# Side-chain swaps in a nanobody against a DUF424 family protein

The starting design was a 123-residue nanobody (VHH), modelled with its CDR3 loop lying along a strand of the target, a DUF424 family protein from Thermoplasmata. All structures and effects on binding were computed, and none was measured experimentally.

Target sequence: MSGTFYFKEHKHPKETLFAICDSEILGETFRDGDIRITVEESFYGGDLIEEVDLRSVIGSFTIINIVGNRAVDLAIEEGIIDPECVIVIGGVKHAQAVTL

Starting nanobody: QVKLEESGGGSVQAGGSLRLSCAASGHTSNIEEMGWFRQVPGKEREGVARIRVRSGRTWYADSVRDRFTISQDNAKNTVYLQMNSLKLEDTAIYYCTLDKSDDYRGPIIEKVWGQGTQVTVSS

Co-folded model of the target and the binder:
């Protein structure tokens, strides 16, 4: 489980959004005081994939939305997420990016 | 930014009524829920009532059910708490709250707090 991710593609007429989270946090809520993030199954609950598969698909999106320390770190390694744009809520990293 | 302005607090005898108001101003397009918390000094804040802005669905703490009613006026970005049959135990600072989402950050919800308004119930 720790080496896997959930990956869900949301296709729209003008954009493709990838929703990605660490597999172990699906359905969980993380909170710092008055701020919270919930890893909604309806948004993130897609295919369960390995790291190598994630690296192969991560470059083919218009919008990417990522929750999880492992997934965000991987996206930083791939150069699609700026480390300065990462937020942390309840010990969990979240980031979003847009590409063309 | 969103700001909350509370009004309607004060002193009332047990059995009486008060109506609290809370107006949201600023960036109000992403409000998911508004509500009221209360706090007796030295104790934790407790939820009193909430309303989901889009659906109008409400929630009440058991201690106030059937005595308090939350309502909204979306044209004014305002929620109300009608407090009837007030008891000594209802004495507290009442805080308006709202939960807002962020257009840019997806699943993140932030709770915003008002400054609080004192309600004092006396015998």
């Amino acid at each position: 489980m720790s080496g896997t991710f959930y990956f869900k593609e949301h296709k729209h007429p003008k954009e493709t959004l990838f929703a990605i989270c660490d597999s172990e946090i699906l359905g969980e809520t993380f909170r710092d005081g008055d701020i919270r993030i919930t890893v909604e199954e309806s948004f993130y609950g897609g295919d369960l994939i390995e790291e190598v598969d994630l690296r192969s698909v991560i470059g083919s999106f218009t919008i990417i939305n990522i929750v999880g320390n492992r997934a965000v770190d991987l996206a930083i390694e791939e150069g699609i997420i700026d480390p300065e744009c990462v937020i942390v809520i309840g010990g969990v990293k979240h980031a979003q990016a847009v590409t063309l | 930014q969103v700001k909350l302005e509370e009004s309607g607090g004060g002193s009332v005898q047990a059995g009486g009524s008060l109506r609290l108001s809370c107006a949201a101003s600023g960036h109000t397009s992403n409000i998911e829920e508004m509500g009221w918390f209360r706090q007796v000094p030295g104790k934790e804040r407790e939820g009193v009532a909430r309303i989901r802005v889009r659906s109008g669905r409400t929630w009440y703490a058991d201690s106030v059910r059937d005595r308090f009613t939350i309502s909204q006026d979306n044209a004014k970005n305002t929620v109300y708490l009608q407090m009837n049959s007030l008891k000594l135990e209802d004495t507290a600072i009442y805080y308006c709250t709202l939960d807002k989402s962020d257009d840019y950050r997806g699943p993140i919800i932030e709770k915003v707090w008002g400054q609080g308004t004192q309600v004092t119930v006396s015998s």

Residues are numbered sequentially along each chain, not by an antibody scheme. Binder I109 and K111 formed backbone-to-backbone hydrogen bonds with target R36 and D34, respectively. Binder D99 added a salt bridge to target R36, and framework residue W113 hydrogen-bonded to target D34. Binder P107 and I108 covered a largely hydrophobic target surface comprising I37, Y44, I87, I89 and H94, while the backbones of binder Y104 and R105 hydrogen-bonded to target Q96 and H94.

Each variant was built from, and compared with, the best design so far, termed the reference.

## 1. I109H

The I109H variant, modelled in complex with the target, was seemingly a weaker binder and was not kept. Binder I109 had paired with the backbone of target R36 and packed against that residue. With histidine, the nanobody could not be placed reliably, so its new contacts were unknown. Isoleucine is β-branched and favors an extended backbone, and histidine may have supported the strand pairing less well.

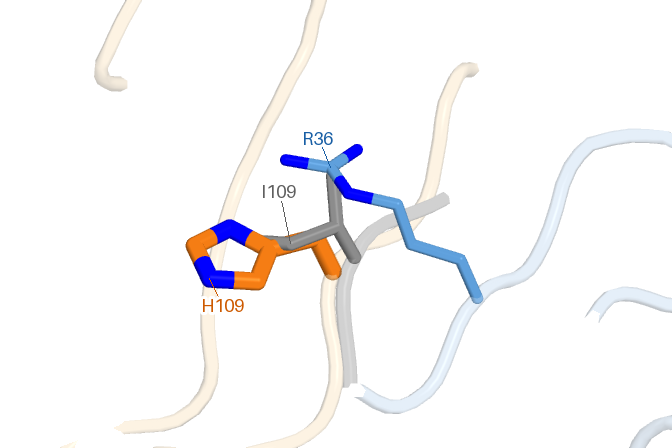
The I109H swap beside target R36, with the old side chain in gray, the new one in orange and the target residue in blue. These views use one predicted model apiece and draw its polar contacts as dashes; only those that persist from model to model count as bonds in the text.

## 2. P107L

P107L was predicted to render the nanobody less potent at binding the target, and the reference stood. Binder P107 had rested against target I37, Y44 and H94, whereas the leucine variant gave no dependable binding geometry. Hydrophobicity alone therefore seemed insufficient here, possibly because the forked leucine side chain fitted poorly among these residues.

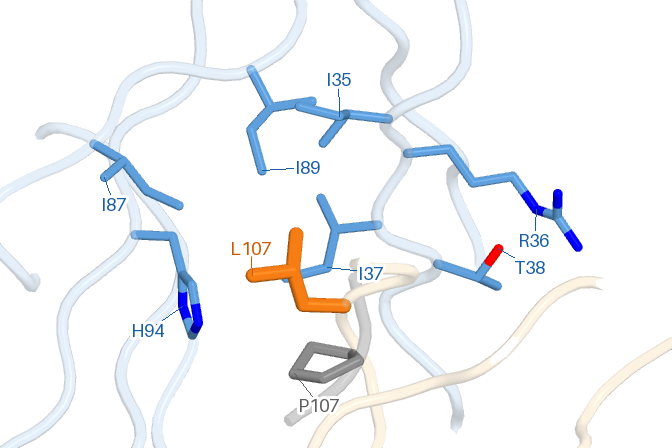
P107L with target I35, R36, I37, T38, I87, I89 and H94.

## 3. Y104M/I109L

The predicted interface of Y104M/I109L was likely worse than that of the reference, and both swaps were dropped. Binder Y104 had bonded through its backbone to target Q96, and binder I109 had paired with target R36. The variant's placement was too uncertain to show whether either bond survived. Leucine lacks the β-branch of isoleucine, which may have mattered, but its effect could not be separated from the loss of the tyrosine ring.

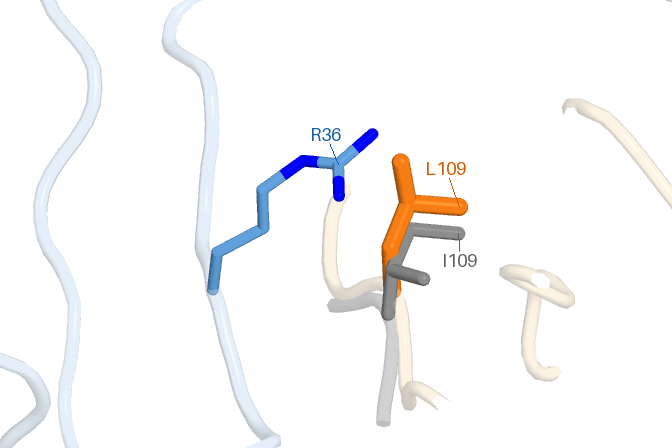
The I109L swap next to target R36.

## 4. P107Q/E110I

Modelled with the target, P107Q/E110I appeared to be a stronger binder and became the reference. Binder Q107 kept the packing against target I37 and Y44 and exchanged H94 for the helix residue F43. Binder E110 had packed against target I35, while I110 only grazed D34 and I35. Binder I108 also lost its contact with target I37.

Glutamine is unbranched near the backbone and has a polar tip, so it may have reached the helix in a way leucine could not. Removing a negative charge near target D34 could also have helped. Neither swap was tested alone.

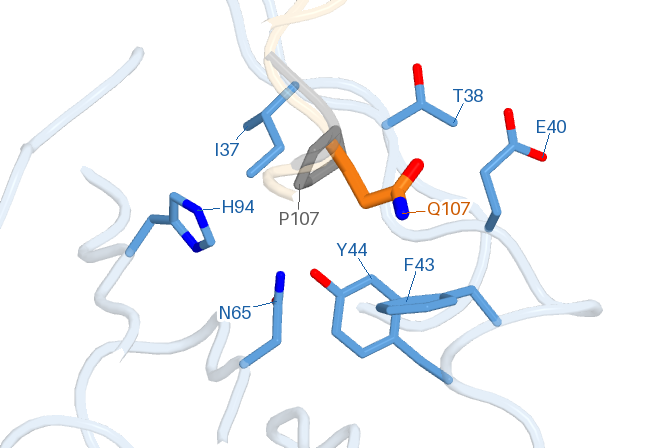
P107Q among target I37, T38, E40, F43, Y44, N65 and H94.

## 5. D99N/I109K

D99N/I109K rendered the nanobody far less potent in predicted binding and was discarded. Both binder positions had engaged target R36, D99 by a salt bridge and I109 by backbone pairing and packing. No trustworthy arrangement emerged for the variant. The swaps removed a negative charge and added a positive one near the same arginine, making unfavorable electrostatics a plausible cause.

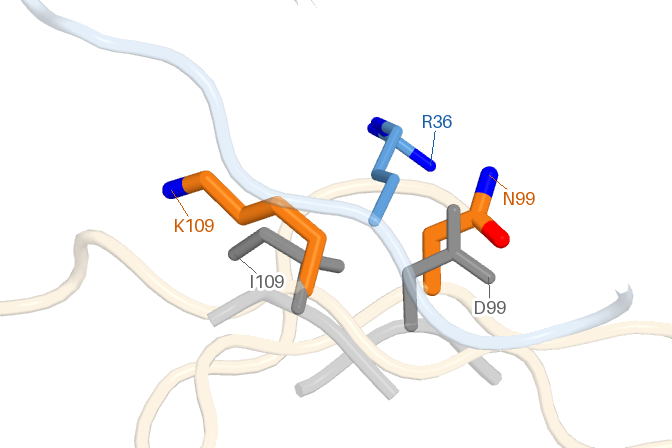
I109K and D99N around target R36.

## 6. R105K/K111L

The computed interface of R105K/K111L was likely far worse than that of the reference, which was retained. In the reference, binder R105 only brushed target Q96. Binder K111 paired with and packed against target D34, although it lay near the like charge of target R36. The variant could not be positioned with confidence. Any benefit from removing that repulsion was apparently outweighed, but the contacts did not reveal which swap was responsible.

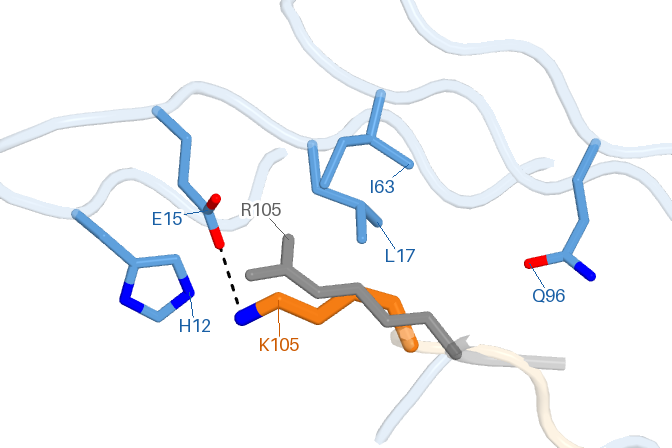
R105K with target H12, E15, L17, I63 and Q96.

## 7. D99L

The D99L variant was seemingly a far weaker binder when modelled with the target, and it was not carried forward. Leucine could not replace the salt bridge from binder D99 to target R36, and no well-defined complex was obtained. This single swap showed the importance of the aspartate in the predictions, most likely as a charge partner for the arginine. It also suggested that D99N had contributed to the loss in variant 5.

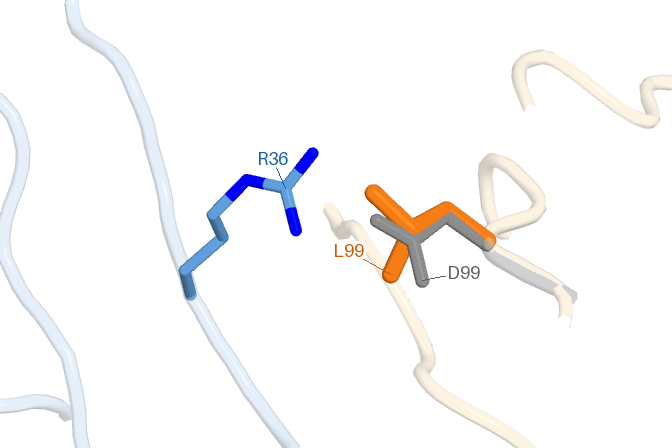
D99L beside target R36, with the variant laid onto the earlier design's pose.

## 8. G106P/I110T

G106P/I110T was predicted to make the nanobody more potent at binding, and it became the reference. Neither glycine nor proline at binder position 106 held a persistent target contact. Binder T110, like I110, touched target D34 and I35 only lightly, so the contacts at these positions did not explain the gain. Proline may have stiffened the loop in a suitable shape, and threonine may have suited a lightly buried site while remaining β-branched. Their separate contributions were unresolved.

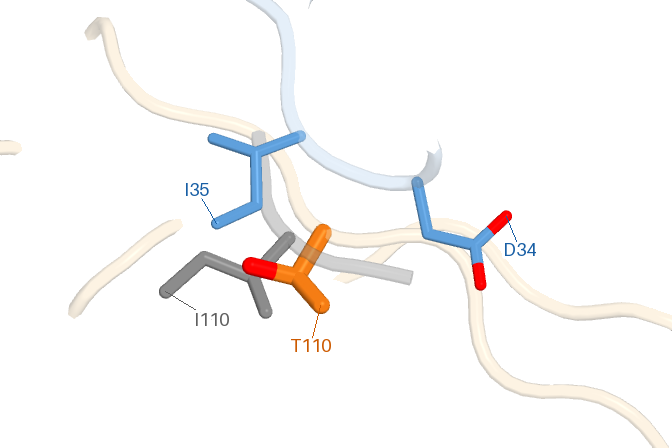
I110T next to target D34 and I35.

## 9. T110Q/K111R

The predicted interface of T110Q/K111R was likely on a par with that of the reference, so the swaps were not adopted. Binder Q110 remained in marginal contact with target D34 and I35. Binder R111 preserved the backbone bond to target D34 and added packing against it, and binder I108 gained a contact with target I87. However, R111 lay near two positive target residues, R31 and R36, where the lysine had been near only R36. Added packing and added repulsion may have cancelled.

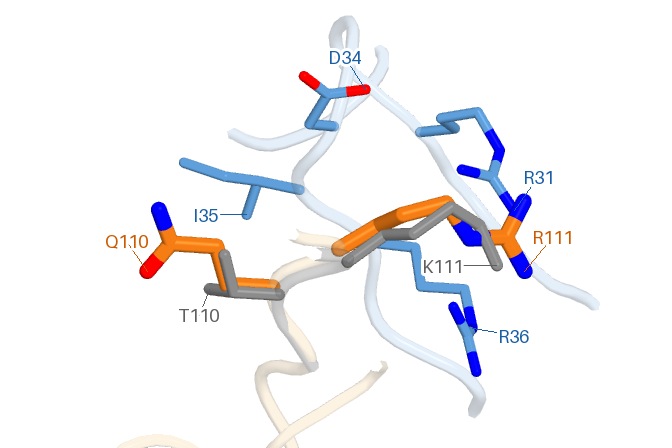
K111R and T110Q with target R31, D34, I35 and R36.

## 10. R105V/I108V

In the modelled complex, R105V/I108V appeared to be a far weaker binder and was rejected. In the reference, binder R105 hydrogen-bonded to the backbone of target C85 and lay against I87, whereas V105 packed only against target H94. At binder position 108, valine kept the contact with target I89 but traded H94 for I37. Losing a hydrogen bond while shortening two side chains could account for the decline, although neither swap was isolated.

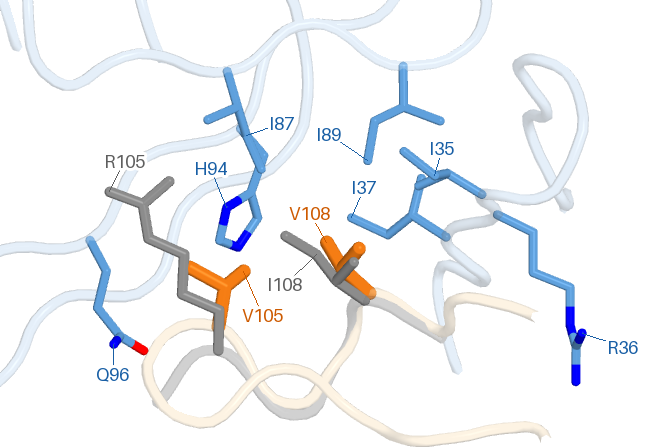
I108V and R105V with target I35, R36, I37, I87, I89, H94 and Q96.

## 11. R105D

R105D rendered the nanobody more potent in predicted binding and was carried forward as the reference. In place of the arginine's contacts with target C85 and I87, binder D105 hydrogen-bonded to target N65 and H94 and packed against H94 and Q96. Its neighbors adjusted: binder I108 exchanged target I89 for I87, and binder Q107 lost its packing against target Y44 and a hydrogen bond to target N65.

The gain belonged to this swap alone. A short hydrogen-bond acceptor probably suited this polar group of target strand residues, a role that the side chains of arginine, lysine and valine could not fill.

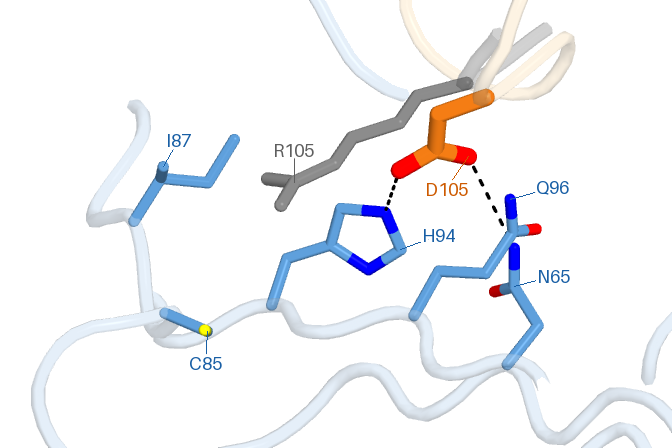
R105D among target N65, C85, I87, H94 and Q96.

## 12. I109V

The computed interface of I109V was likely about equal to that of the reference, and isoleucine was retained. Binder V109 reproduced both the backbone pairing and the packing with target R36. Of the replacements tried here, only valine was β-branched and only valine came without a predicted loss. This supported a preference for strand-forming residues, although leucine and lysine had each been accompanied by a second swap.

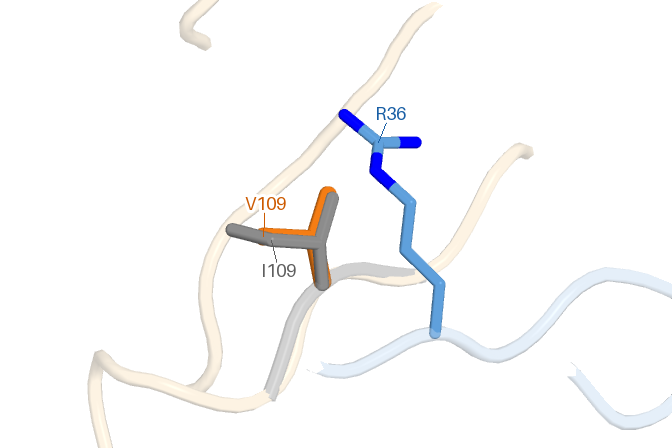
I109V beside target R36.

## 13. R54G

The R54G variant, modelled with the target, was seemingly no different as a binder and was not kept. Binder position 54 lay in CDR2 and made no sustained target contact as either arginine or glycine. That so large a truncation was tolerated suggested that the side chain contributed little to the interface.

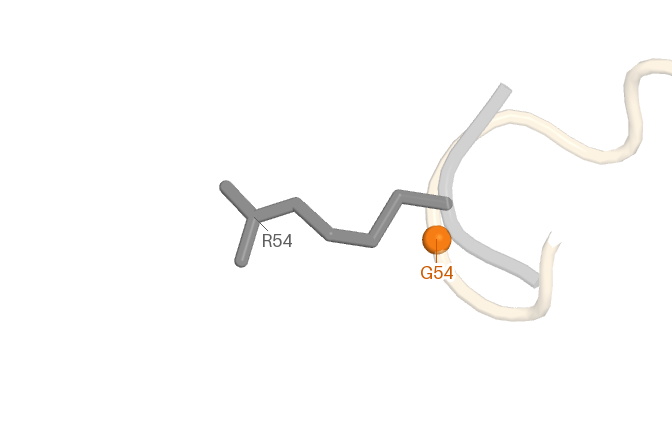
The R54G swap, with no target residue close enough to be drawn.

## 14. R54G/D103E

R54G/D103E was predicted to leave the nanobody neither more nor less potent at binding, and the reference stood. Binder position 54 again stayed clear of the target. Binder D103, although in CDR3, also lacked a stable contact, and the longer glutamate kept the same charge without gaining one.

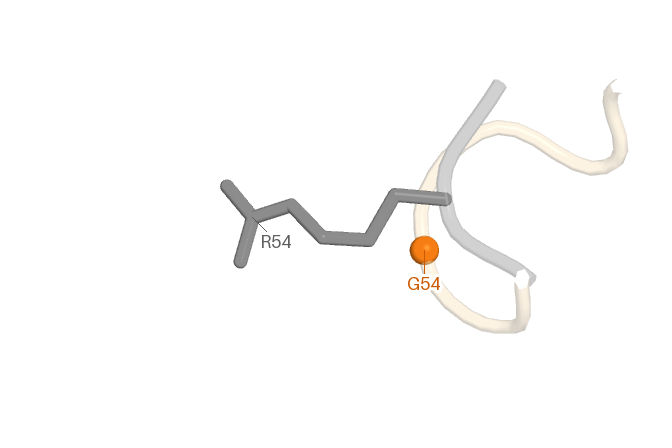
R54G in the R54G/D103E variant, with no target residue near enough to show.

## 15. S101A

The predicted interface of S101A likely matched that of the reference, so serine was kept. Neither residue at binder position 101 in CDR3 engaged the target consistently. The serine hydroxyl thus appeared unnecessary for holding the loop in its binding shape.

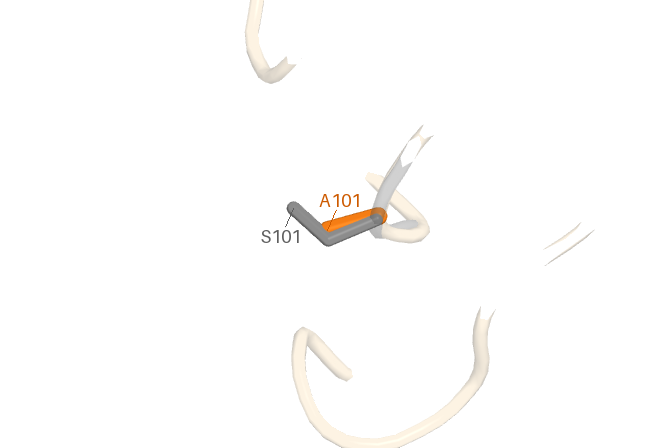
The S101A swap, with no target residue within drawing range.

## 16. S55D

Modelled in complex with the target, S55D seemed to bind about as well as the reference and was not adopted. Binder position 55 in CDR2 had no lasting target contact before or after the swap. The added negative charge presumably had no partner within reach.

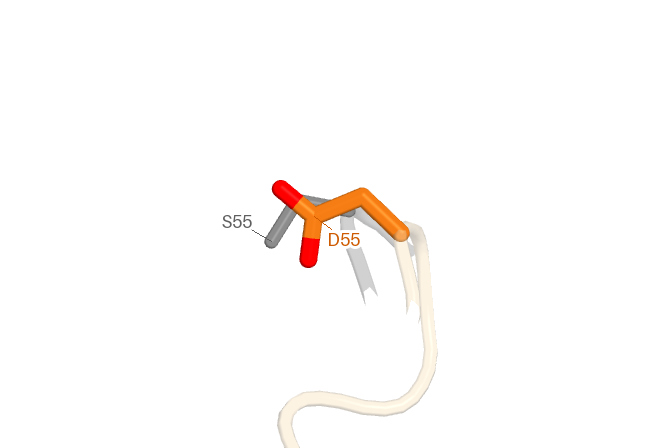
The S55D swap, with no target residue close enough to appear.

## Final design and interface preferences

The best design overall was variant 11, which differed from the start by R105D/G106P/P107Q/E110T. Its predicted binding was far better than that of the starting nanobody, and its interface was modelled with confidence.

Final nanobody: QVKLEESGGGSVQAGGSLRLSCAASGHTSNIEEMGWFRQVPGKEREGVARIRVRSGRTWYADSVRDRFTISQDNAKNTVYLQMNSLKLEDTAIYYCTLDKSDDYDPQIITKVWGQGTQVTVSS

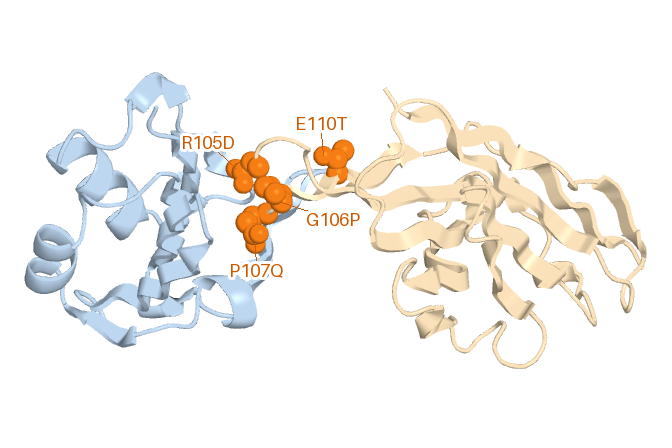
The whole final complex, with the target in pale blue, the binder in pale orange and the side chains that differ from the start as orange spheres.

The predictions favored a CDR3 that paired its backbone with target R36 and D34 through binder positions 109 and 111, supported by a hydrogen bond from framework W113 to target D34. Binder position 109 did best with β-branched isoleucine or valine, and position 111 accommodated lysine or, alongside T110Q, arginine. Two binder aspartates were favored: D99 as the charge partner of target R36, and D105 as an acceptor for target N65 and H94. Binder Q107 against target I37 and F43, and binder I108 against target I87 and H94, supplied packing, while the backbone of binder Y104 bonded to target Q96. Binder P106 and T110 were favored as a pair despite making little contact.

The predictions argued against removing binder D99 or placing leucine at 107 or histidine at 109. Y104M/I109L, D99N/I109K, R105K/K111L and R105V/I108V were disfavored as combinations. The swaps tried at binder positions 54, 55, 101 and 103, which lacked steady contact with the target, offered no predicted benefit.